Student: A single glutamate stands out among the loop residues that form this site. The protein is anaerobic ribonucleoside-triphosphate reductase-activating protein, from the Terrabacteria group.

The target sequence is MKVRLAGIVNESVNDGPGLRIVLFFQGCDHHCPGCHNPQTWSFSGGAEYEIDSLLDHLCDHPLIRGITLSGGDPFYQPEAAARIAANFHERGKDVWAYTGFVWNDLRNSSGSAWQELLENIDVLVDGPFLQEQRDLKIPFRGSANQRIIRVPESLQQNQIVLWNPRPQ

The starting minibinder, 67 residues long, is SRDRRIVESLLRRARENGPNASEAAFRLLERAIEKAIAAGLSLAQLLDIIRDFFEAFDIPYDGLFPQ

The two are predicted to dock like this:
Amino acid sequence: MKVRLAGIVNESVNDGPGLRIVLFFQGCDHHCPGCHNPQTWSFSGGAEYEIDSLLDHLCDHPLIRGITLSGGDPFYQPEAAARIAANFHERGKDVWAYTGFVWNDLRNSSGSAWQELLENIDVLVDGPFLQEQRDLKIPFRGSANQRIIRVPESLQQNQIVLWNPRPQ
Amino acid sequence: SRDRRIVESLLRRARENGPNASEAAFRLLERAIEKAIAAGLSLAQLLDIIRDFFEAFDIPYDGLFPQ
């Protein structure tokens, strides 16, 4: 199975909590005005990776808290994203994802690949970037319309359960 | 600043009390904190990264982190 990526960052601190690996997926049809990564819109850009080889080369350091699926949008490659997410759960690491789709559209989809991806995400930042709602003070999201969703709890309760910063 | 002193004190404790952590691991922690400061992350976010290091290397920290 293959995945198309725009980039890999091994030591990110601003794409989710803690020190993280970030995969920037290639391909996005949202085309948000003011997008920071318009080079990720093309579905033919970036580079193609064999997933098992990619996973063997990703860092497995104890200080790495987890992986963030970002870039364009991982929900345009949901089978690949789900396999990567499942592998990090097997490592005992958490999975964060960014998407321009909204929860209700993902949740109400009949597509099995989207549901499998959701089931392997711990926290989802949903919603398109809205430049007019840009908010520099809210961690891990770009605009106020976006939500930070605890996915397992939200699936179990059949309603959105928001993520809060680590309890003090 | 007060925030800088808090972070520096915790980093010093991480170095002194992490017998299971290598010098390379502590260097990674320092680099992560430098990146987080440069990115403008809050004190709470910086402390969250340091707390992960304490947990990863079994460094006792009950009551060390401000709240």

How do they meet?

Tutor: Every structure and binding effect here is a prediction, with no experiment behind it. That glutamate, target E11, forms salt bridges with R31 and K35 on the binder's second helix. Nearby, binder L28 lies against target E11, L19, H61 and L63. The third helix reaches target V13, G18, P62 and L63, and its D48 and D52 pair with target R65.

Student: What do the binder substitutions R13->A and I59->L do?

Tutor: The pair is predicted to be neutral. Neither position, in the first helix and a loop respectively, keeps a steady target contact before or after. The starting design remains the running best.

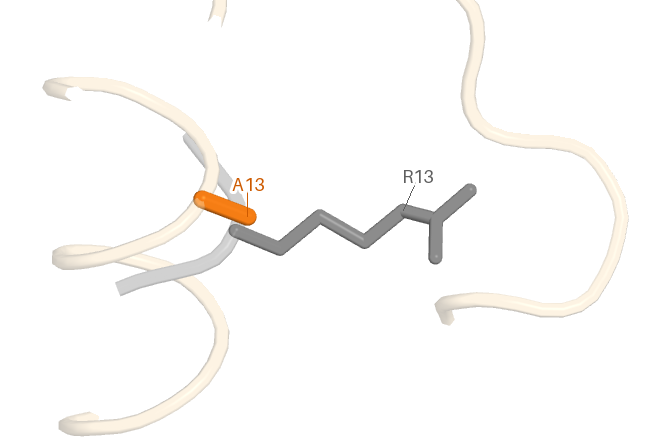
R13->A, with no target residue near enough to draw; close-ups show old side chains gray, new ones orange and target residues blue. The close-ups each come from a single predicted structure, whose polar contacts are dashed; the text goes by what most predictions agree on, which may be fewer bonds.

Student: What about L28->W with D52->E?

Tutor: Computed binding drops sharply, and the binder has no reliable placement. Tryptophan may be too bulky for leucine's place by target L19 and L63, while glutamate lengthens the side chain that pairs with target R65. Either could be responsible.

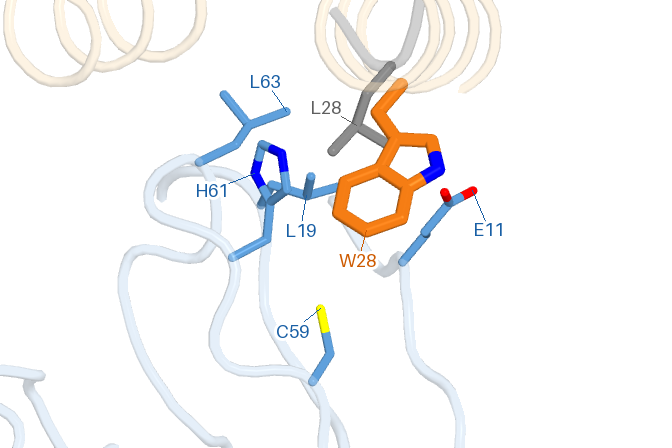
L28->W near target E11, L19, H61 and L63.

Student: And A32->K with Q67->L?

Tutor: These are predicted to impair binding severely, leaving the pose uncertain. Binder A32, in the second helix, rests on target L19, where a long, charged lysine plausibly fits badly. The terminal Q67 only grazes target Q168 beforehand.

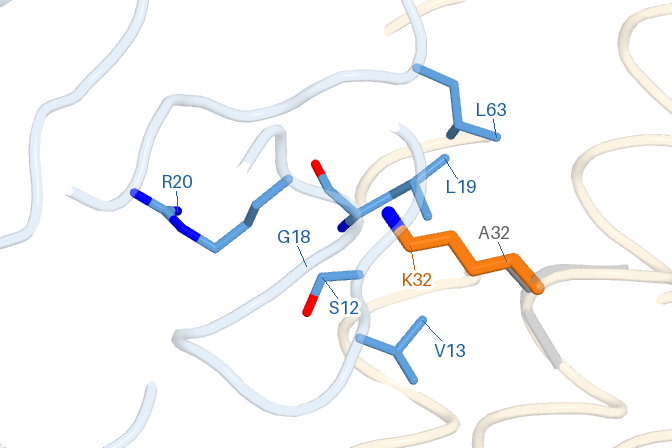
A32->K, laid onto the earlier pose, near target V13, G18, L19 and L63.

Student: How does L28->F with A39->S fare?

Tutor: The predicted effect is strongly negative. Phenylalanine meets the same target residues as leucine, and serine brushes target V13 as well as the N14 that alanine grazes. The contacts do not explain the loss.

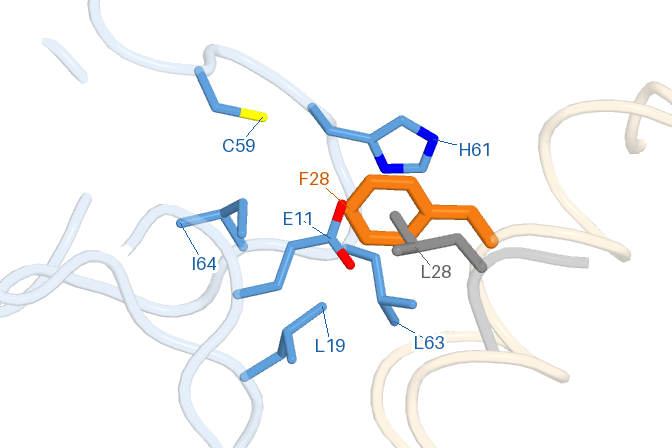
L28->F among target E11, L19, H61 and L63.

Student: Suppose the design has R31->N and D52->Y.

Tutor: That is predicted to destabilize the complex greatly, and no dependable pose emerges. Both substitutions remove a charge used in a salt bridge, one with target E11 and the other with target R65.

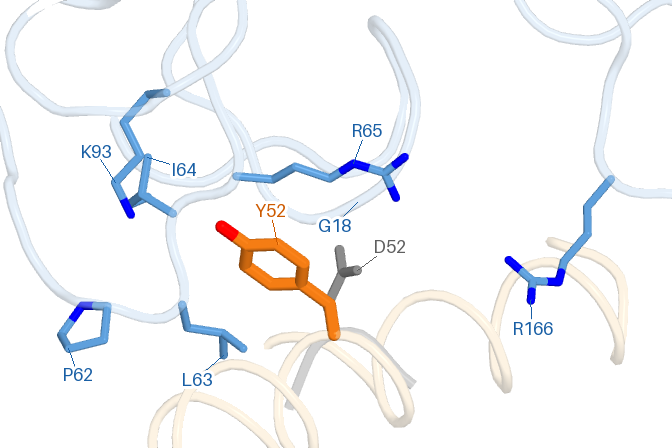
D52->Y near target P62, L63 and R65.

Student: What happens with L28->V and R31->Y?

Tutor: Computed binding goes down. The shorter valine keeps only target H61 of leucine's partners, and tyrosine hardly reaches target E11. Binder K35 loses its salt bridge to E11 too, so both packing and charge pairing appear to suffer.

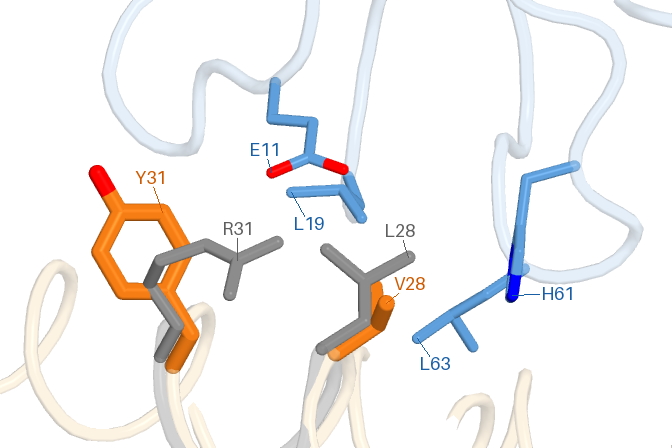
L28->V and R31->Y with target E11, L19, H61 and L63.

Student: How about A24->S with A39->N?

Tutor: This pair is predicted to improve binding and becomes the running best. In the second helix, N39 lies against target N14 and hydrogen bonds to it, where alanine makes only a glancing contact. Amides can both donate and accept hydrogen bonds, so this is a plausible source of the gain. Position 24 has no steady contact either way, though its share cannot be separated.

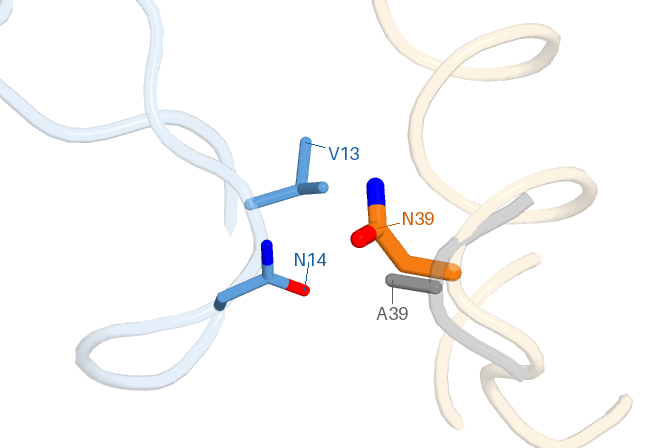
A39->N beside target V13 and N14.

Student: On that background, what do A25->S and L46->Q do?

Tutor: The predicted effect is positive, and both carry forward into the running best. Binder A25, in the second helix, just skims target H61 and L63, whereas serine hydrogen bonds to H61. A small hydroxyl seems to suit that histidine. Position 46, in the third helix, stays clear of the target but might contribute indirectly.

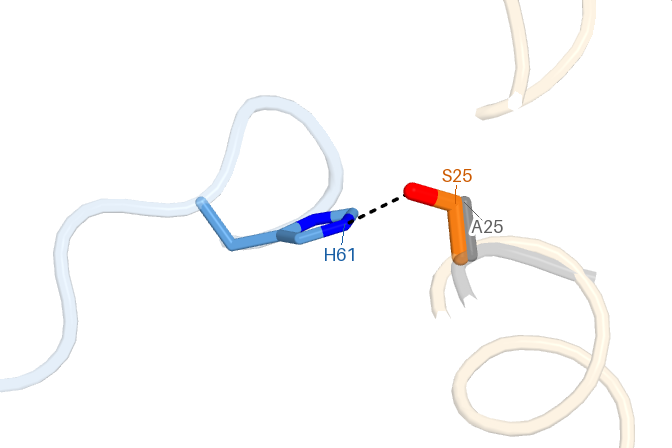
A25->S beside target H61.

Student: What about R51->H with F53->V?

Tutor: Together they are predicted to be highly deleterious, with no trustworthy pose. Both sit in the third helix. R51 has no steady contact in the running best, but F53 lies on target L63, and valine may be too short to replace that hydrophobic packing.

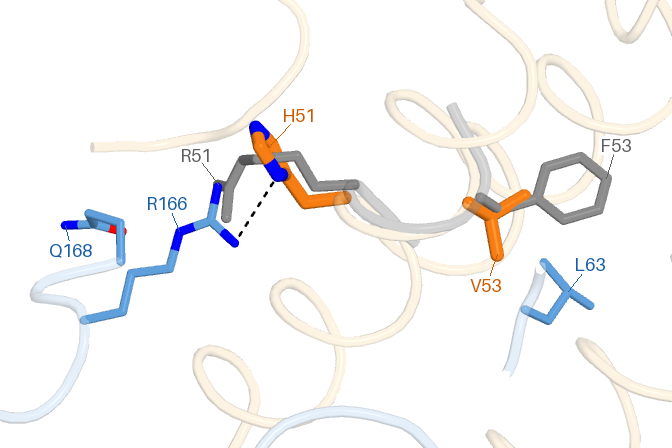
R51->H and F53->V with target L63, R166 and Q168.

Student: And L29->Y with A56->Q?

Tutor: Computed binding falls steeply, and the binder's position becomes uncertain. In the running best, L29 of the second helix touches target L63, and A56 of the third touches target P62. Larger, more polar side chains may crowd this nonpolar stretch.

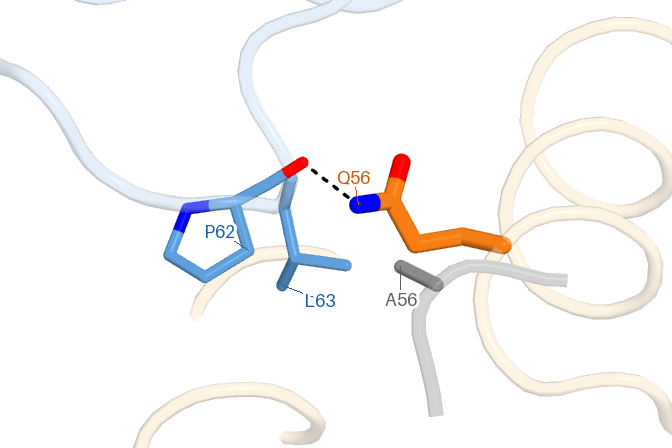
A56->Q near target P62 and L63.

Student: What comes of R13->A with A21->V?

Tutor: They are predicted to stabilize the complex, giving a new running best. Neither binder position has a steady target contact before or after, and binder D48 loses its salt bridge to target R65, so the contacts offer no explanation. R13->A also appears in the earlier neutral pair, which hints at the loop substitution A21->V, but the backgrounds differ.

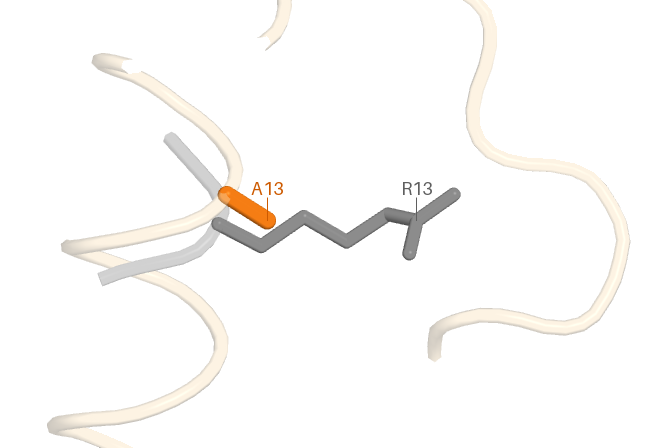
R13->A, with no target residue close enough to show.

Student: How does I49->A with A56->E turn out?

Tutor: The predicted effect is very negative. Shortening binder I49, in the third helix, gives up its packing on target V13 and G18. The binder adopts a different pose, with E56 pairing with target R65 and hydrogen bonding to target R150 and W163, in place of alanine's contact with P62. These new bonds apparently cannot make up for the original fit.

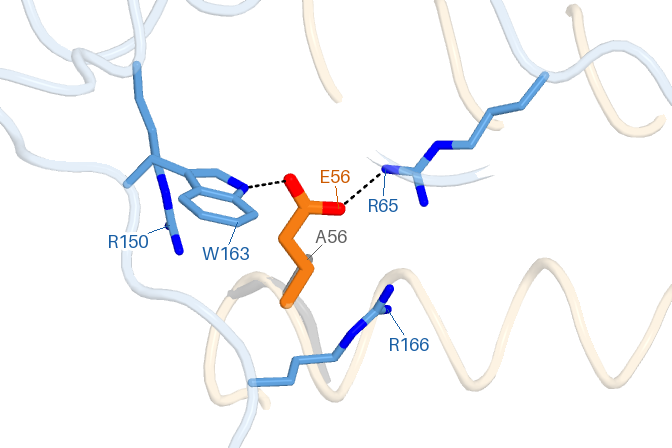
A56->E, with the old binder laid onto the new pose, near target R65, R150 and W163.

Student: What if L28->N comes with A56->I?

Tutor: That is predicted to impair binding heavily. Asparagine hydrogen bonds to target H61 but leaves E11, L19 and L63, while isoleucine touches target L63 as well as P62. Binder S25 and F57 lose H61, and I49 loses target V13. Binder K35 and N39 pick up V13 and D48 regains target R65, but the rearranged interface seems a poor trade.

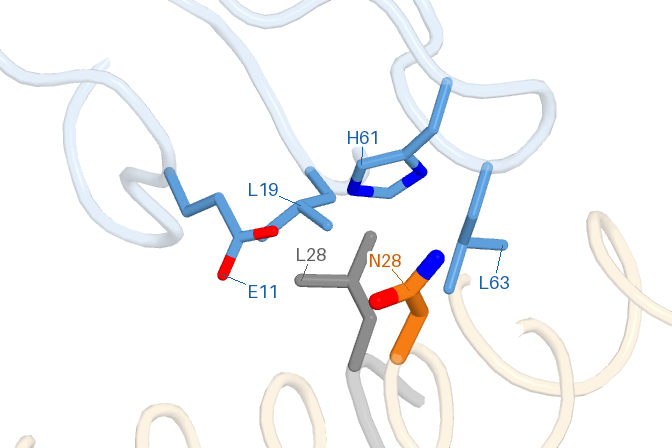
L28->N among target E11, L19, H61 and L63.

Student: And L41->M with D52->L?

Tutor: Computed binding goes far down, with no credible pose. Binder L41, in a loop, rests on target V13, and methionine is at least still hydrophobic. Leucine at 52, however, cannot pair with target R65. Even the design with glutamate there fares badly, so reach may matter along with charge, although position 52 never changes alone.

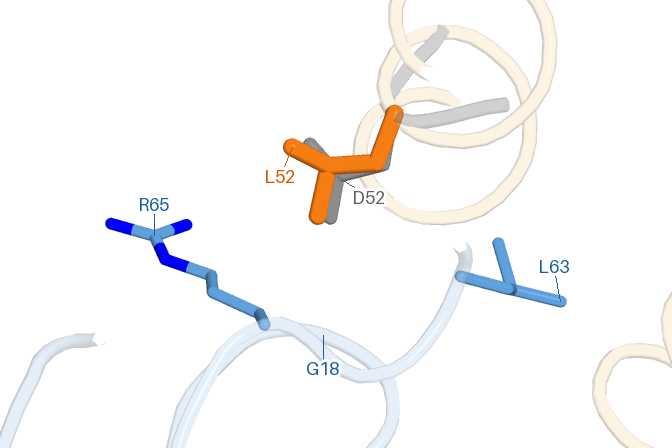
D52->L near target G18, L63 and R65.

Student: What do S25->D and L64->A give?

Tutor: The pair is predicted to be deleterious. Aspartate keeps serine's hydrogen bond to target H61, loop position 64 has no steady contact in either form, and binder D48 regains target R65. The contacts leave this result unexplained.

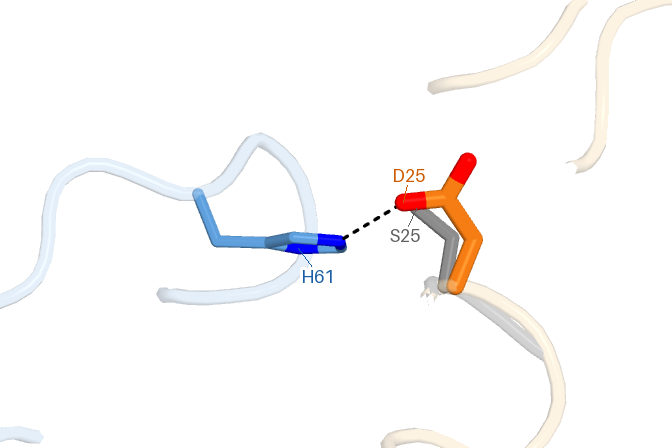
S25->D beside target H61.

Student: How about K35->L with F57->V?

Tutor: These are predicted to destabilize the complex substantially. Binder K35 forms both a salt bridge with target E11 and a hydrogen bond to its backbone, while leucine merely rests against E11 and V13. In the third helix, F57 covers target H61 and P62, and valine holds neither.

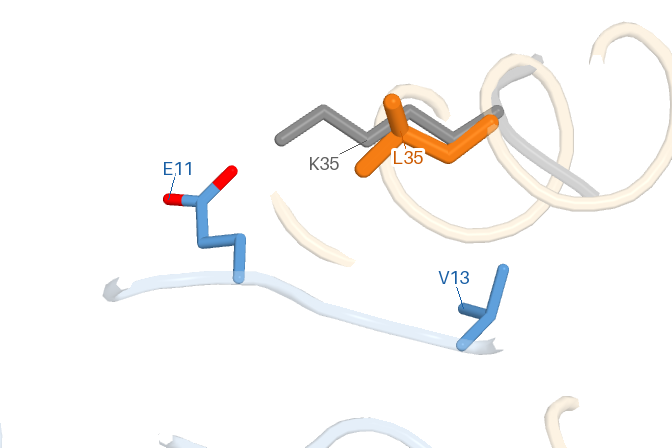
K35->L near target E11 and V13.

Student: What happens with L28->Y and A56->Y?

Tutor: The predicted effect is severely negative, and the pose is unresolved. Large rings replace the leucine by target L19 and L63 and the alanine on target P62. Crowding is plausible here, though poor results with smaller residues at 28 suggest that shape matters as well as size.

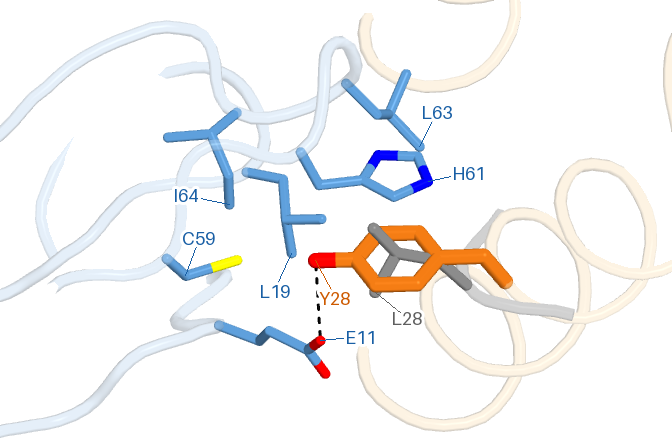
L28->Y among target E11, L19, H61 and L63.

Student: And K35->E with F57->L?

Tutor: Computed binding drops a long way. Glutamate loses both of lysine's bonds to target E11, brings a like charge toward it, and touches only target V13. Leucine keeps target P62 but loses H61. As with the previous pair at these positions, either loss could account for the result.

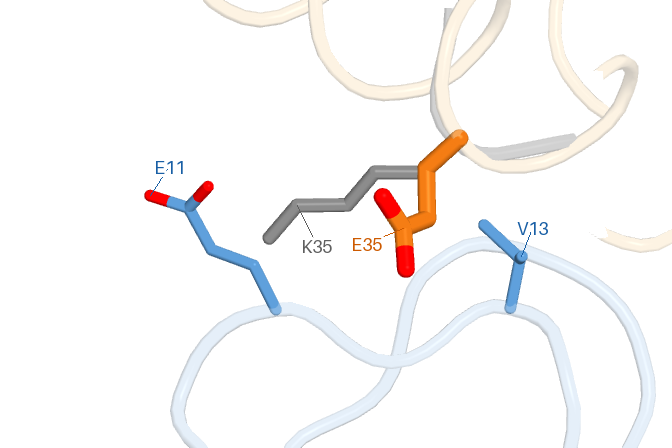
K35->E near target E11 and V13.

Student: What about L28->E with A32->M?

Tutor: They are predicted to impair binding greatly, and the binder finds no convincing placement. Glutamate puts an acid where leucine meets target E11 and hydrophobic L19 and L63. Methionine, like lysine earlier, may be too long for alanine's spot on L19.

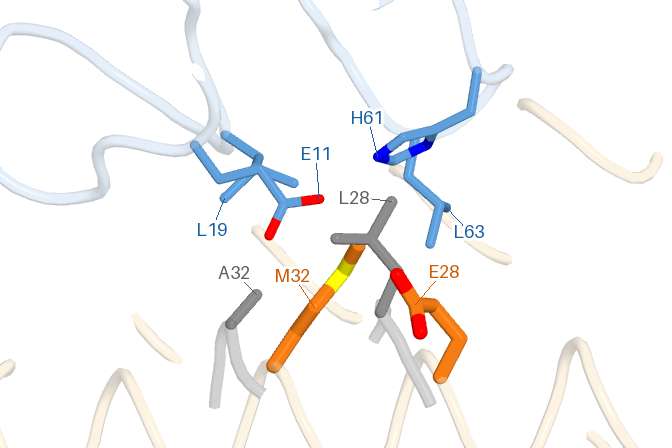
L28->E and A32->M with target E11, L19, H61 and L63.

Student: Which design is best overall?

Tutor: The one carrying R13->A, A21->V, A24->S, A25->S, A39->N and L46->Q. Its predicted binding is far better than the start's, and its interface is modelled with confidence.

Its sequence is SRDRRIVESLLRAARENGPNVSESSFRLLERAIEKAIANGLSLAQQLDIIRDFFEAFDIPYDGLFPQ

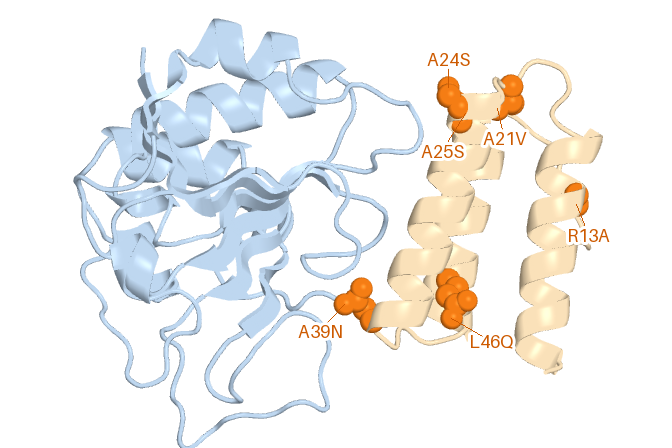
The final complex, with the target pale blue, the binder pale orange and side chains that differ from the start as orange spheres.

Student: So what does this target want from a binder?

Tutor: The predictions favor a closely fitted hydrophobic center. That means leucine at binder position 28 against target L19, H61 and L63, with L29 and F53 on L63, F57 over H61 and P62, and L41 and I49 on V13. Small alanines suit 32 and 56, facing target L19 and P62.

Around that center, they favor positive R31 and K35 for target E11, a short acid at 52 for target R65, and neutral hydrogen bonding from S25 to target H61 and N39 to target N14. They disfavor replacing L28, enlarging 32 or 56, shortening 49, 53 or 57, and removing the charges that pair with E11 and R65. Since substitutions come in pairs throughout, each preference for a single position remains an inference.